Reshaping a minibinder against a bacterial nucleoside deaminase

The target is a bacterial nucleoside deaminase, or possibly one domain of it. The binding site combines a helical face with neighbouring loops and strands.

Target sequence: MKRSTEFNNFFMEEALKQAQLALDENEIPVGAIIVNRITNKVIAKAHNIVEKTKNPILHAEIVAINQSCQILSSKNLSDCDMYVTLEPCVIVKAVKLCYSKECTNGVIQFL

Starting design, a minibinder of 73 residues: LPAYLYLYDKNGNFLGKVNARGLFGLKIKEQSSSTRRAYRRILIRYAIQQLQRRGIDISSDPDEYSYEIRFEN

Co-folded model of the target and the binder:
């Protein structure tokens, strides 16, 4: 089932708000949102916290995945989509080892 | 490819060049107008912060600027 353009725009704007928060905290402005594909409810919102934590892997995508797994009490994100303000296929190579996914213009569909 | 953001004032005067590596992964032309507008403001704000850290005395108001992106080695 395809998500409507209005939902896609809303979720990308929420990810951009997270990128704005990263700027406010002197981080590189990357934001990410994870949503349930069926219900369209936001599960997690995150932004880059590398400098704040002194941890080079805590990019927005990783933080969002961690939070979602904790909230869902599951490693399985197959009914979720992630919206990210950076092209995720270039950056999230380690996530490839853990999840089947499709990536289109900042949207990652976990399978 | 390395990407750079070139920042200009309202009169078209060049203010500075900022490394924007990793910030241009989205196909921005395929995003909604509101998303493109929000993205533009984030990029300009980032450029302002980087230039101010270098001691360049410019306004923090992103609406006073325009930018251009160049991919160069």
């Amino acid at each position: 089932m395809k998500r409507s353009t209005e939902f896609n725009n809303f979720f990308m704007e929420e990810a951009l708000k997270q990128a704005q928060l990263a700027l406010d905290e002197n981080e590189i402005p990357v934001g990410a949102i994870i949503v349930n594909r069926i219900t369209n409810k936001v599960i997690a919102k995150a932004h880059n916290i590398v400098e704040k934590t002194k941890n080079p892997i805590l990019h927005a995508e990783i933080v969002a995945i961690n939070q979602s797994c904790q909230i869902l009490s599951s490693k399985n994100l197959s009914d979720c989509d992630m919206y990210v303000t950076l092209e995720p296929c270039v950056i999230v190579k380690a996530v490839k080892l853990c999840y089947s996914k499709e990536c289109t213009n900042g949207v990652i569909q976990f399978l | 490819l390395p990407a750079y953001l070139y920042l200009y004032d309202k009169n078209g005067n060049f203010l500075g060049k900022v490394n924007a590596r990793g910030l241009f992964g989205l196909k921005i032309k395929e995003q909604s107008s509101s998303t493109r507008r929000a993205y533009r403001r984030i990029l300009i704000r980032y450029a302002i912060q980087q230039l101010q850290r270098r001691g360049i005395d410019i306004s923090s108001d992103p609406d006073e600027y325009s930018y251009e992106i160049r991919f160069e080695n």

Every structure and outcome here is a computational prediction, and none comes from an assay.

In the starting model, a binder loop sets Leu23 against target Ile28 and Pro29, Leu26 against Met12 and Thr85, and Lys27 against Asn105. The binder's first helix follows, covering target Leu16, Leu23 and Pro29 and making polar contacts with Glu13, Gln20, Asp24 and Asn26. Each candidate carries one or more binder substitutions and is compared with the running best, initially the starting design.

E30L is worth a look, because it is predicted to impair binding. Binder Glu30 lies in the loop and only grazes target Asn105, yet with leucine there the model finds no reliable pose. A polar side chain may suit this position better, but so faint a contact does not explain the result. The starting design stays.

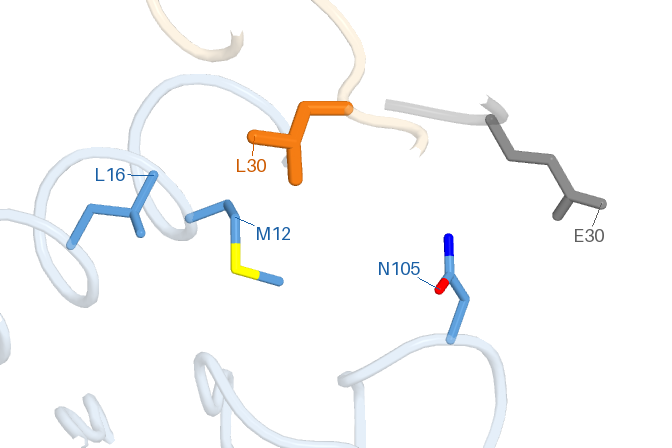
E30L is laid onto the earlier design's pose near target Met12, Leu16 and Asn105, with the old side chain gray, the new one orange and target residues blue. These views use one predicted model apiece and draw its polar contacts as dashes; the description keeps to bonds found in a majority of the models.

After L26W + R45I, predicted binding is reduced. Binder Leu26 rests on target Met12 and Thr85, while Arg45, on the helix, hydrogen-bonds to Gln20, leans on Leu23 and forms a salt bridge with Asp24. The candidate cannot be placed with confidence and is dropped. Tryptophan may be too bulky, and isoleucine cannot make arginine's polar contacts, but the two effects cannot be separated.

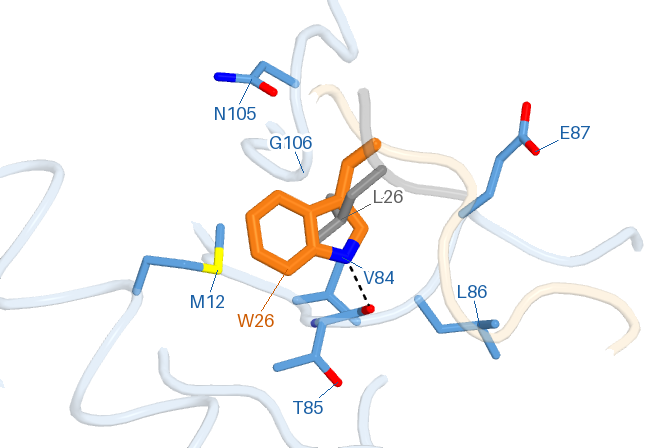
L26W is shown with target Met12, Val84 to Glu87, Asn105 and Gly106.

Versus the running best, K27R is predicted to bind worse. Binder Lys27 lies against target Asn105 and hydrogen-bonds to it through the backbone. Arginine keeps both the charge and the backbone, yet no convincing complex emerges. Its broader tip might fit poorly, though the contacts leave the cause open. Lysine stays.

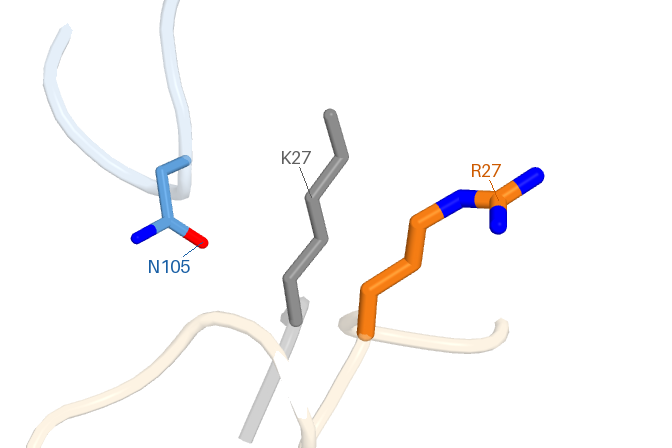
K27R is shown beside target Asn105.

I42V is of interest because it is predicted to leave binding about the same. On the binder helix, Ile42 covers target Leu16 and Pro29, whereas the shorter valine meets Ala19, Gln20 and Pro29. Binder Thr35 also loses Leu16, while Gln49 gains a hydrogen bond to the backbone of target Leu23. The patch seems to accept either branched hydrophobic residue, and isoleucine is retained.

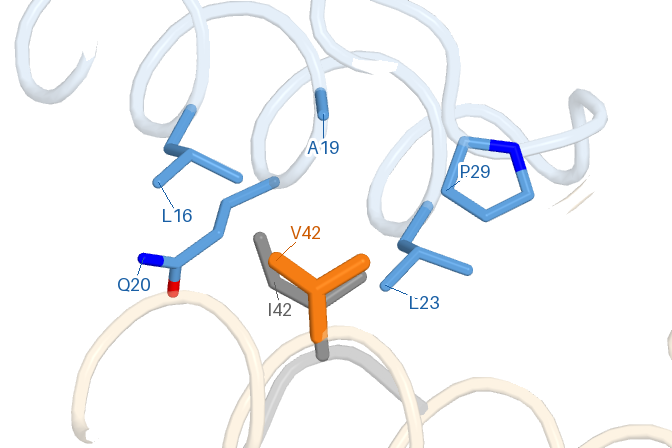
I42V is shown among target Leu16, Ala19, Gln20, Leu23 and Pro29.

With E30K + S32Q, predicted binding falls. In the binder loop, Glu30 brushes target Asn105 and Ser32 brushes Asn9 and Glu13. Reversing one charge and lengthening the other side chain leaves no dependable pose. These light contacts do not reveal which change matters, and neither is kept.

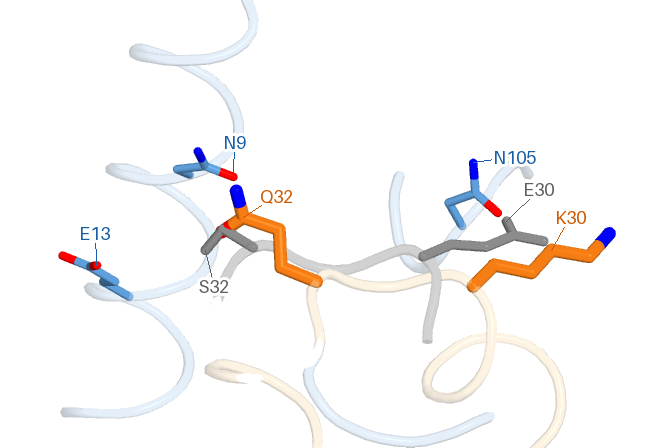
S32Q and E30K are shown with target Asn9, Glu13 and Asn105.

Against the running best, T35V is predicted to bind better. Binder Thr35, early in the helix, touches target Leu16, and valine touches both Leu16 and Met12. The two side chains have nearly the same shape, but a methyl replaces the hydroxyl, which probably suits these nonpolar neighbours. Elsewhere, binder Ser32 gains a hydrogen bond to target Asn9, Ala38 settles on Leu16, and Gln49 bonds to the backbone of target Leu23. This candidate becomes the running best.

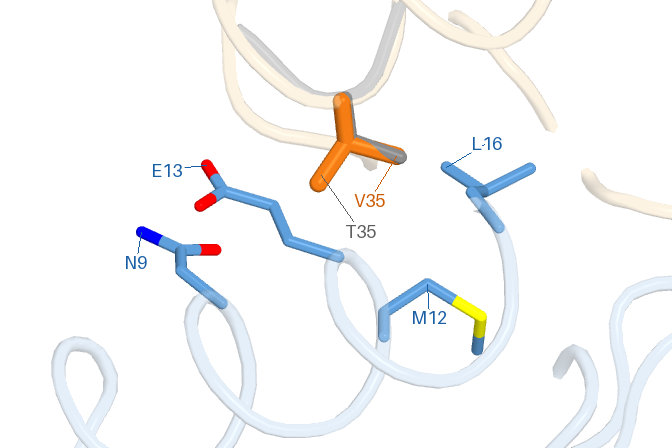
T35V is shown with target Asn9, Met12, Glu13 and Leu16.

R45Q deserves attention because it hardly moves predicted binding. Binder Arg45 here lies on target Leu23 and pairs with Asp24. Glutamine keeps the Leu23 contact and trades the salt bridge for a hydrogen bond to Gln20, while binder Ala38 slips off Leu16. The salt bridge thus appears replaceable by another polar contact. With nothing gained overall, arginine stays.

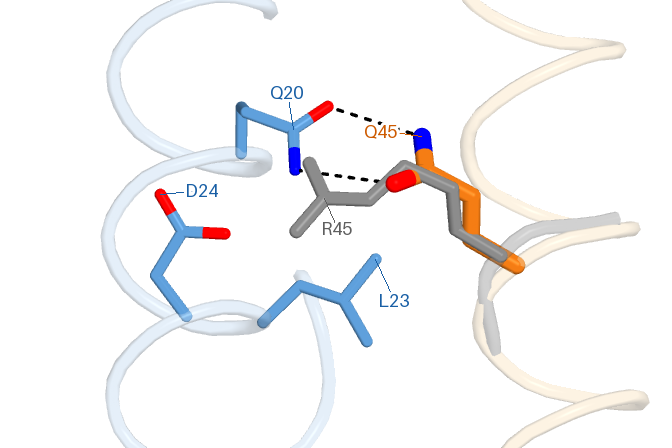
R45Q is shown with target Gln20, Leu23 and Asp24.

Predicted binding after F24M + Q31E is weaker. Both positions lie in the binder loop. Phe24 skims target Leu86, and methionine skims Leu86 and Glu87. Gln31 lightly touches Met12 and Asn105, whereas glutamate holds no stable contact. The hydrogen bonds from binder Lys27 to Asn105 and Ser32 to Asn9 disappear, as does the contact of Ala38 with Leu16. The loss seems to spread beyond the substituted positions, and the pair is discarded.

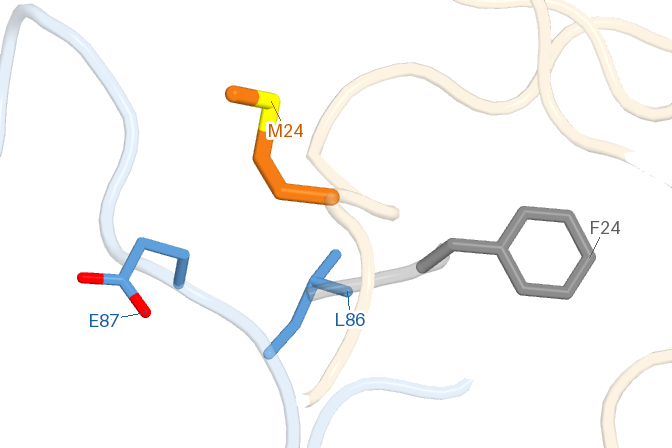
F24M is shown beside target Leu86 and Glu87.

Compared with the running best, L23I + S32L is expected to bind worse. Binder Leu23 sits on target Pro29, but isoleucine only grazes Leu86, Glu87 and Pro88. Leucine at 32 still touches target Asn9 but cannot make serine's hydrogen bond. The pose shifts, bringing binder Arg21 to target Val30 and His59, while Leu26 leaves Thr85 and the bonds from Lys27 to Asn105 and Ser34 to Glu13 break. The new contacts apparently fail to repay the old ones, so neither substitution is kept.

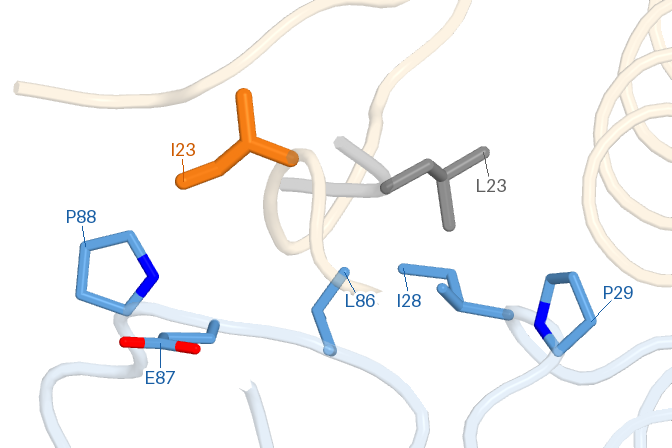
L23I is shown with target Ile28, Pro29, Leu86, Glu87 and Pro88.

E30Q + Y46I is instructive because it is predicted to impair binding severely. Binder Glu30 has only its faint contact with target Asn105, but Tyr46, on the helix, covers target Leu23 and Pro29. No trustworthy pose remains. Isoleucine may lack the ring's reach, although every change at position 30 so far has also accompanied a lost pose. The running best stands.

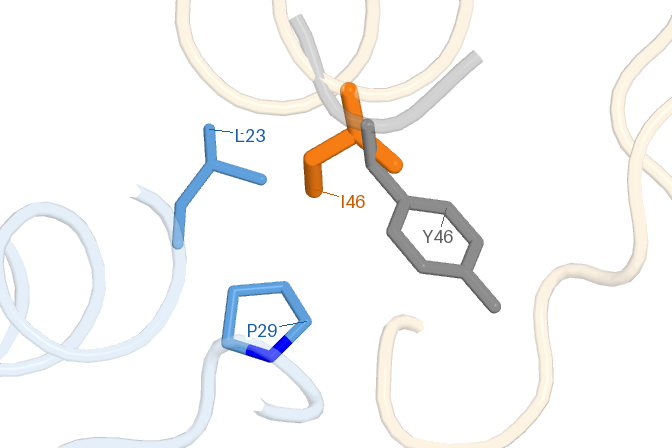
Y46I is shown with target Leu23 and Pro29.

For Q31E alone, predicted binding is reduced. The binder's glutamine lightly touches target Met12 and Asn105, while glutamate merely brushes Asn9. Binder Val35 gains Glu13, but Ser32 loses its bond to Asn9 and Ala38 loses Leu16. A negative charge seems ill suited here, and could account for the earlier F24M + Q31E result without any help from methionine. Glutamine stays.

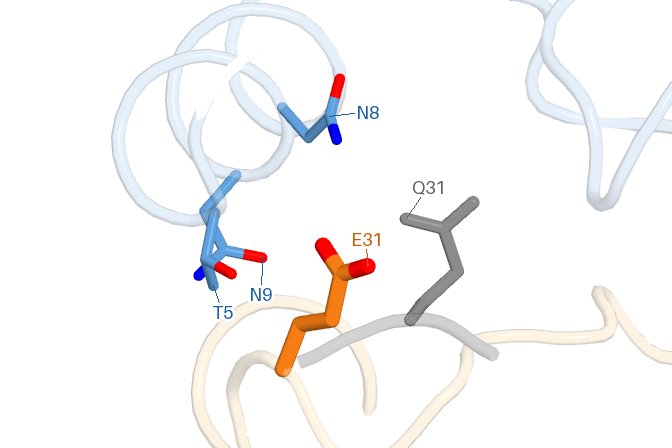
Q31E is shown near target Thr5, Asn8 and Asn9, with the old binder laid onto the new pose.

Versus the running best, E30F + I42E is predicted to bind far worse. Binder Ile42 now lies on target Leu16, Gln20 and Pro29, and Glu30 grazes Asn105. The candidate has no credible placement and is dropped. Burying a carboxylate against a largely nonpolar patch would be costly, but phenylalanine at the apparently sensitive position 30 may contribute too.

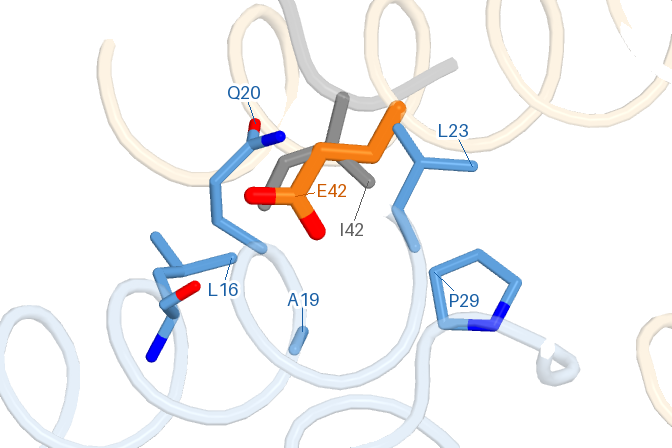
I42E is shown among target Leu16, Ala19, Gln20, Leu23 and Pro29.

F24E + Q31Y is worth a look, because it is predicted to improve binding. Glutamate at binder position 24 only skims target Leu86 and Glu87, much as phenylalanine skimmed Leu86. Tyr31 turns glutamine's light touch into packing against target Asn8, Asn9 and Met12, plus a hydrogen bond to the Asn105 backbone. Binder Leu23 gains Ile28, Glu30 bonds to Asn105, and Ser32 now bonds to Asn9 through its backbone, although Val35 and Ala38 lose Leu16. A broad ring with a polar tip plausibly suits this mixed surface, but tyrosine is never tested alone. Both substitutions enter the running best.

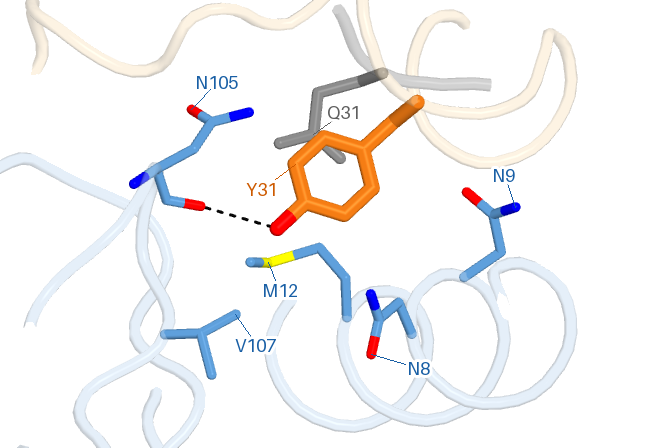
Q31Y is shown with target Asn8, Asn9, Met12, Asn105 and Val107.

After R45H + Y46H, predicted binding drops. His45 keeps the contact with target Leu23 but loses arginine's links to Gln20 and Asp24. His46 keeps Pro29 but loses tyrosine's hold on target Leu23. Binder Leu23 also leaves Ile28, while Gly22 gains a backbone bond with Glu87 and Ile42 gains Ala19. The histidines may be too short to cover this end of the site, and neither is kept.

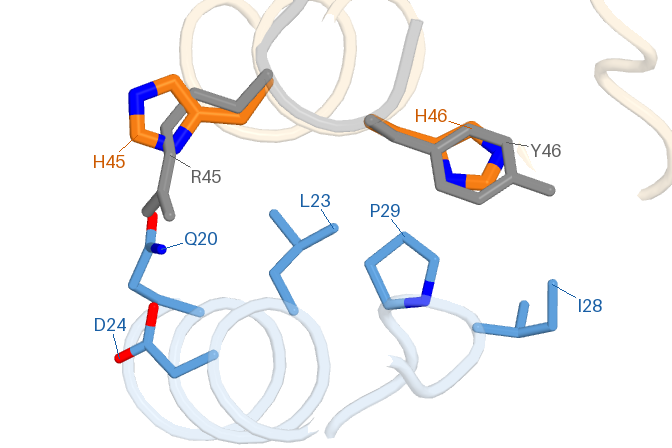
Y46H and R45H are shown with target Gln20, Leu23, Asp24, Ile28 and Pro29.

Beside the running best, Y46F + Q49A is predicted to bind about equally well. Phenylalanine preserves the binder's contacts with target Leu23 and Pro29 and adds Ile28. Alanine, a turn further along the helix, gives up Gln49's contact with target Leu23. Unless the two changes offset each other, the ring matters more than its hydroxyl and Gln49 contributes little. The running best is unchanged.

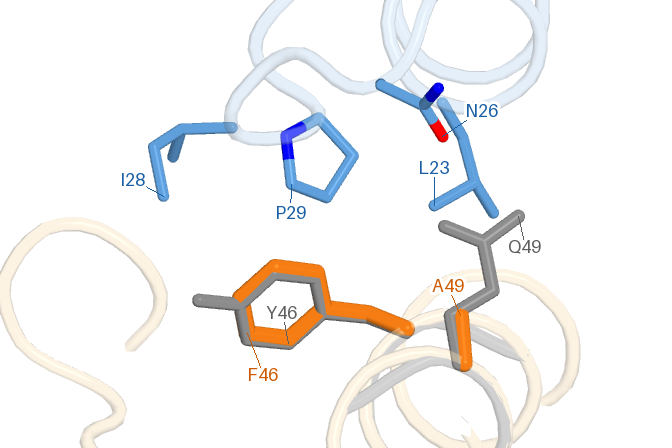
Y46F and Q49A are shown with target Leu23, Asn26, Ile28 and Pro29.

A38M + Q49P is of interest because it is predicted to strengthen binding. Binder Ala38 scarcely reaches target Leu16, whereas methionine lies across Glu13, Leu16 and Lys17, plausibly using the nonpolar stems of the two charged residues. Pro49 loses glutamine's contact with target Leu23 and may alter the helix, since proline lacks a backbone NH. The loop also resettles: binder Gly22 and Gly25 form backbone bonds to target Glu87, Leu23 moves from Ile28 and Pro29 to Leu86, and Leu26 leaves Thr85. Methionine offers the more direct explanation, but neither substitution is isolated. Both are carried forward.

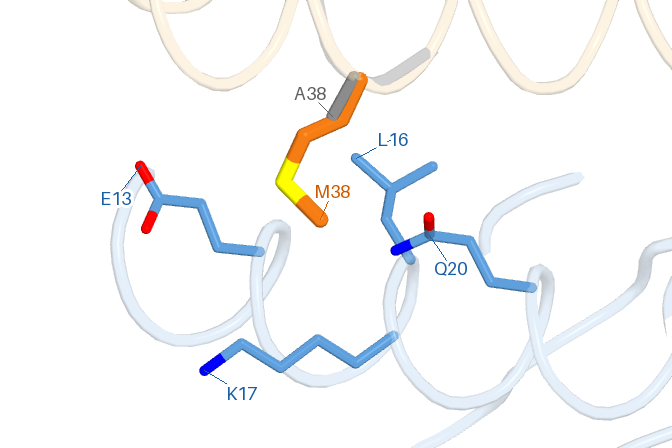
A38M is shown with target Glu13, Leu16, Lys17 and Gln20.

The best design overall is therefore F24E + Q31Y + T35V + A38M + Q49P. It is predicted to bind far better than the start, with a confidently modelled interface.

Final design: LPAYLYLYDKNGNFLGKVNARGLEGLKIKEYSSSVRRMYRRILIRYAIPQLQRRGIDISSDPDEYSYEIRFEN

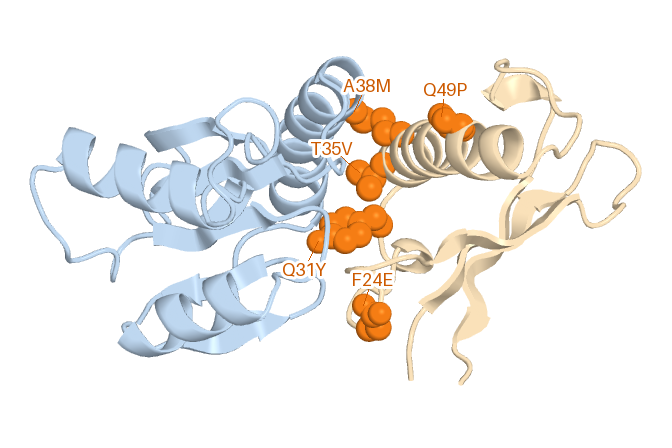
The final complex is shown with the target pale blue, the binder pale orange and side chains that differ from the start as orange spheres.

The predictions favor a binder that lays hydrophobic side chains along the target's helical face. Valine at binder position 35 meets target Met12, Tyr39 covers Leu16 and Thr85, and isoleucine or valine at 42 and tyrosine or phenylalanine at 46 cover Pro29 and its surroundings. Position 45 suits a long polar residue, arginine or glutamine, that reaches target Asp24 or Gln20. Tyrosine at 31, spanning Asn9, Met12 and Asn105, and methionine at 38, over Leu16, also look favorable, though each arrives with a second substitution.

In the binder loop, the models favor keeping Leu23, Leu26, Lys27, Glu30 and Ser32, along with backbone hydrogen bonds to target Asn9, Glu87 and Asn105. Glu24 ends up near the like charge of target Glu87, so its presence is no evidence that an acid helps there. The clearest changes to avoid are leucine at 30, arginine at 27 and glutamate at 31. On the weaker evidence of paired substitutions, the predictions also disfavor tryptophan at 26, a negative charge at 42, and isoleucine or histidine at 45 and 46.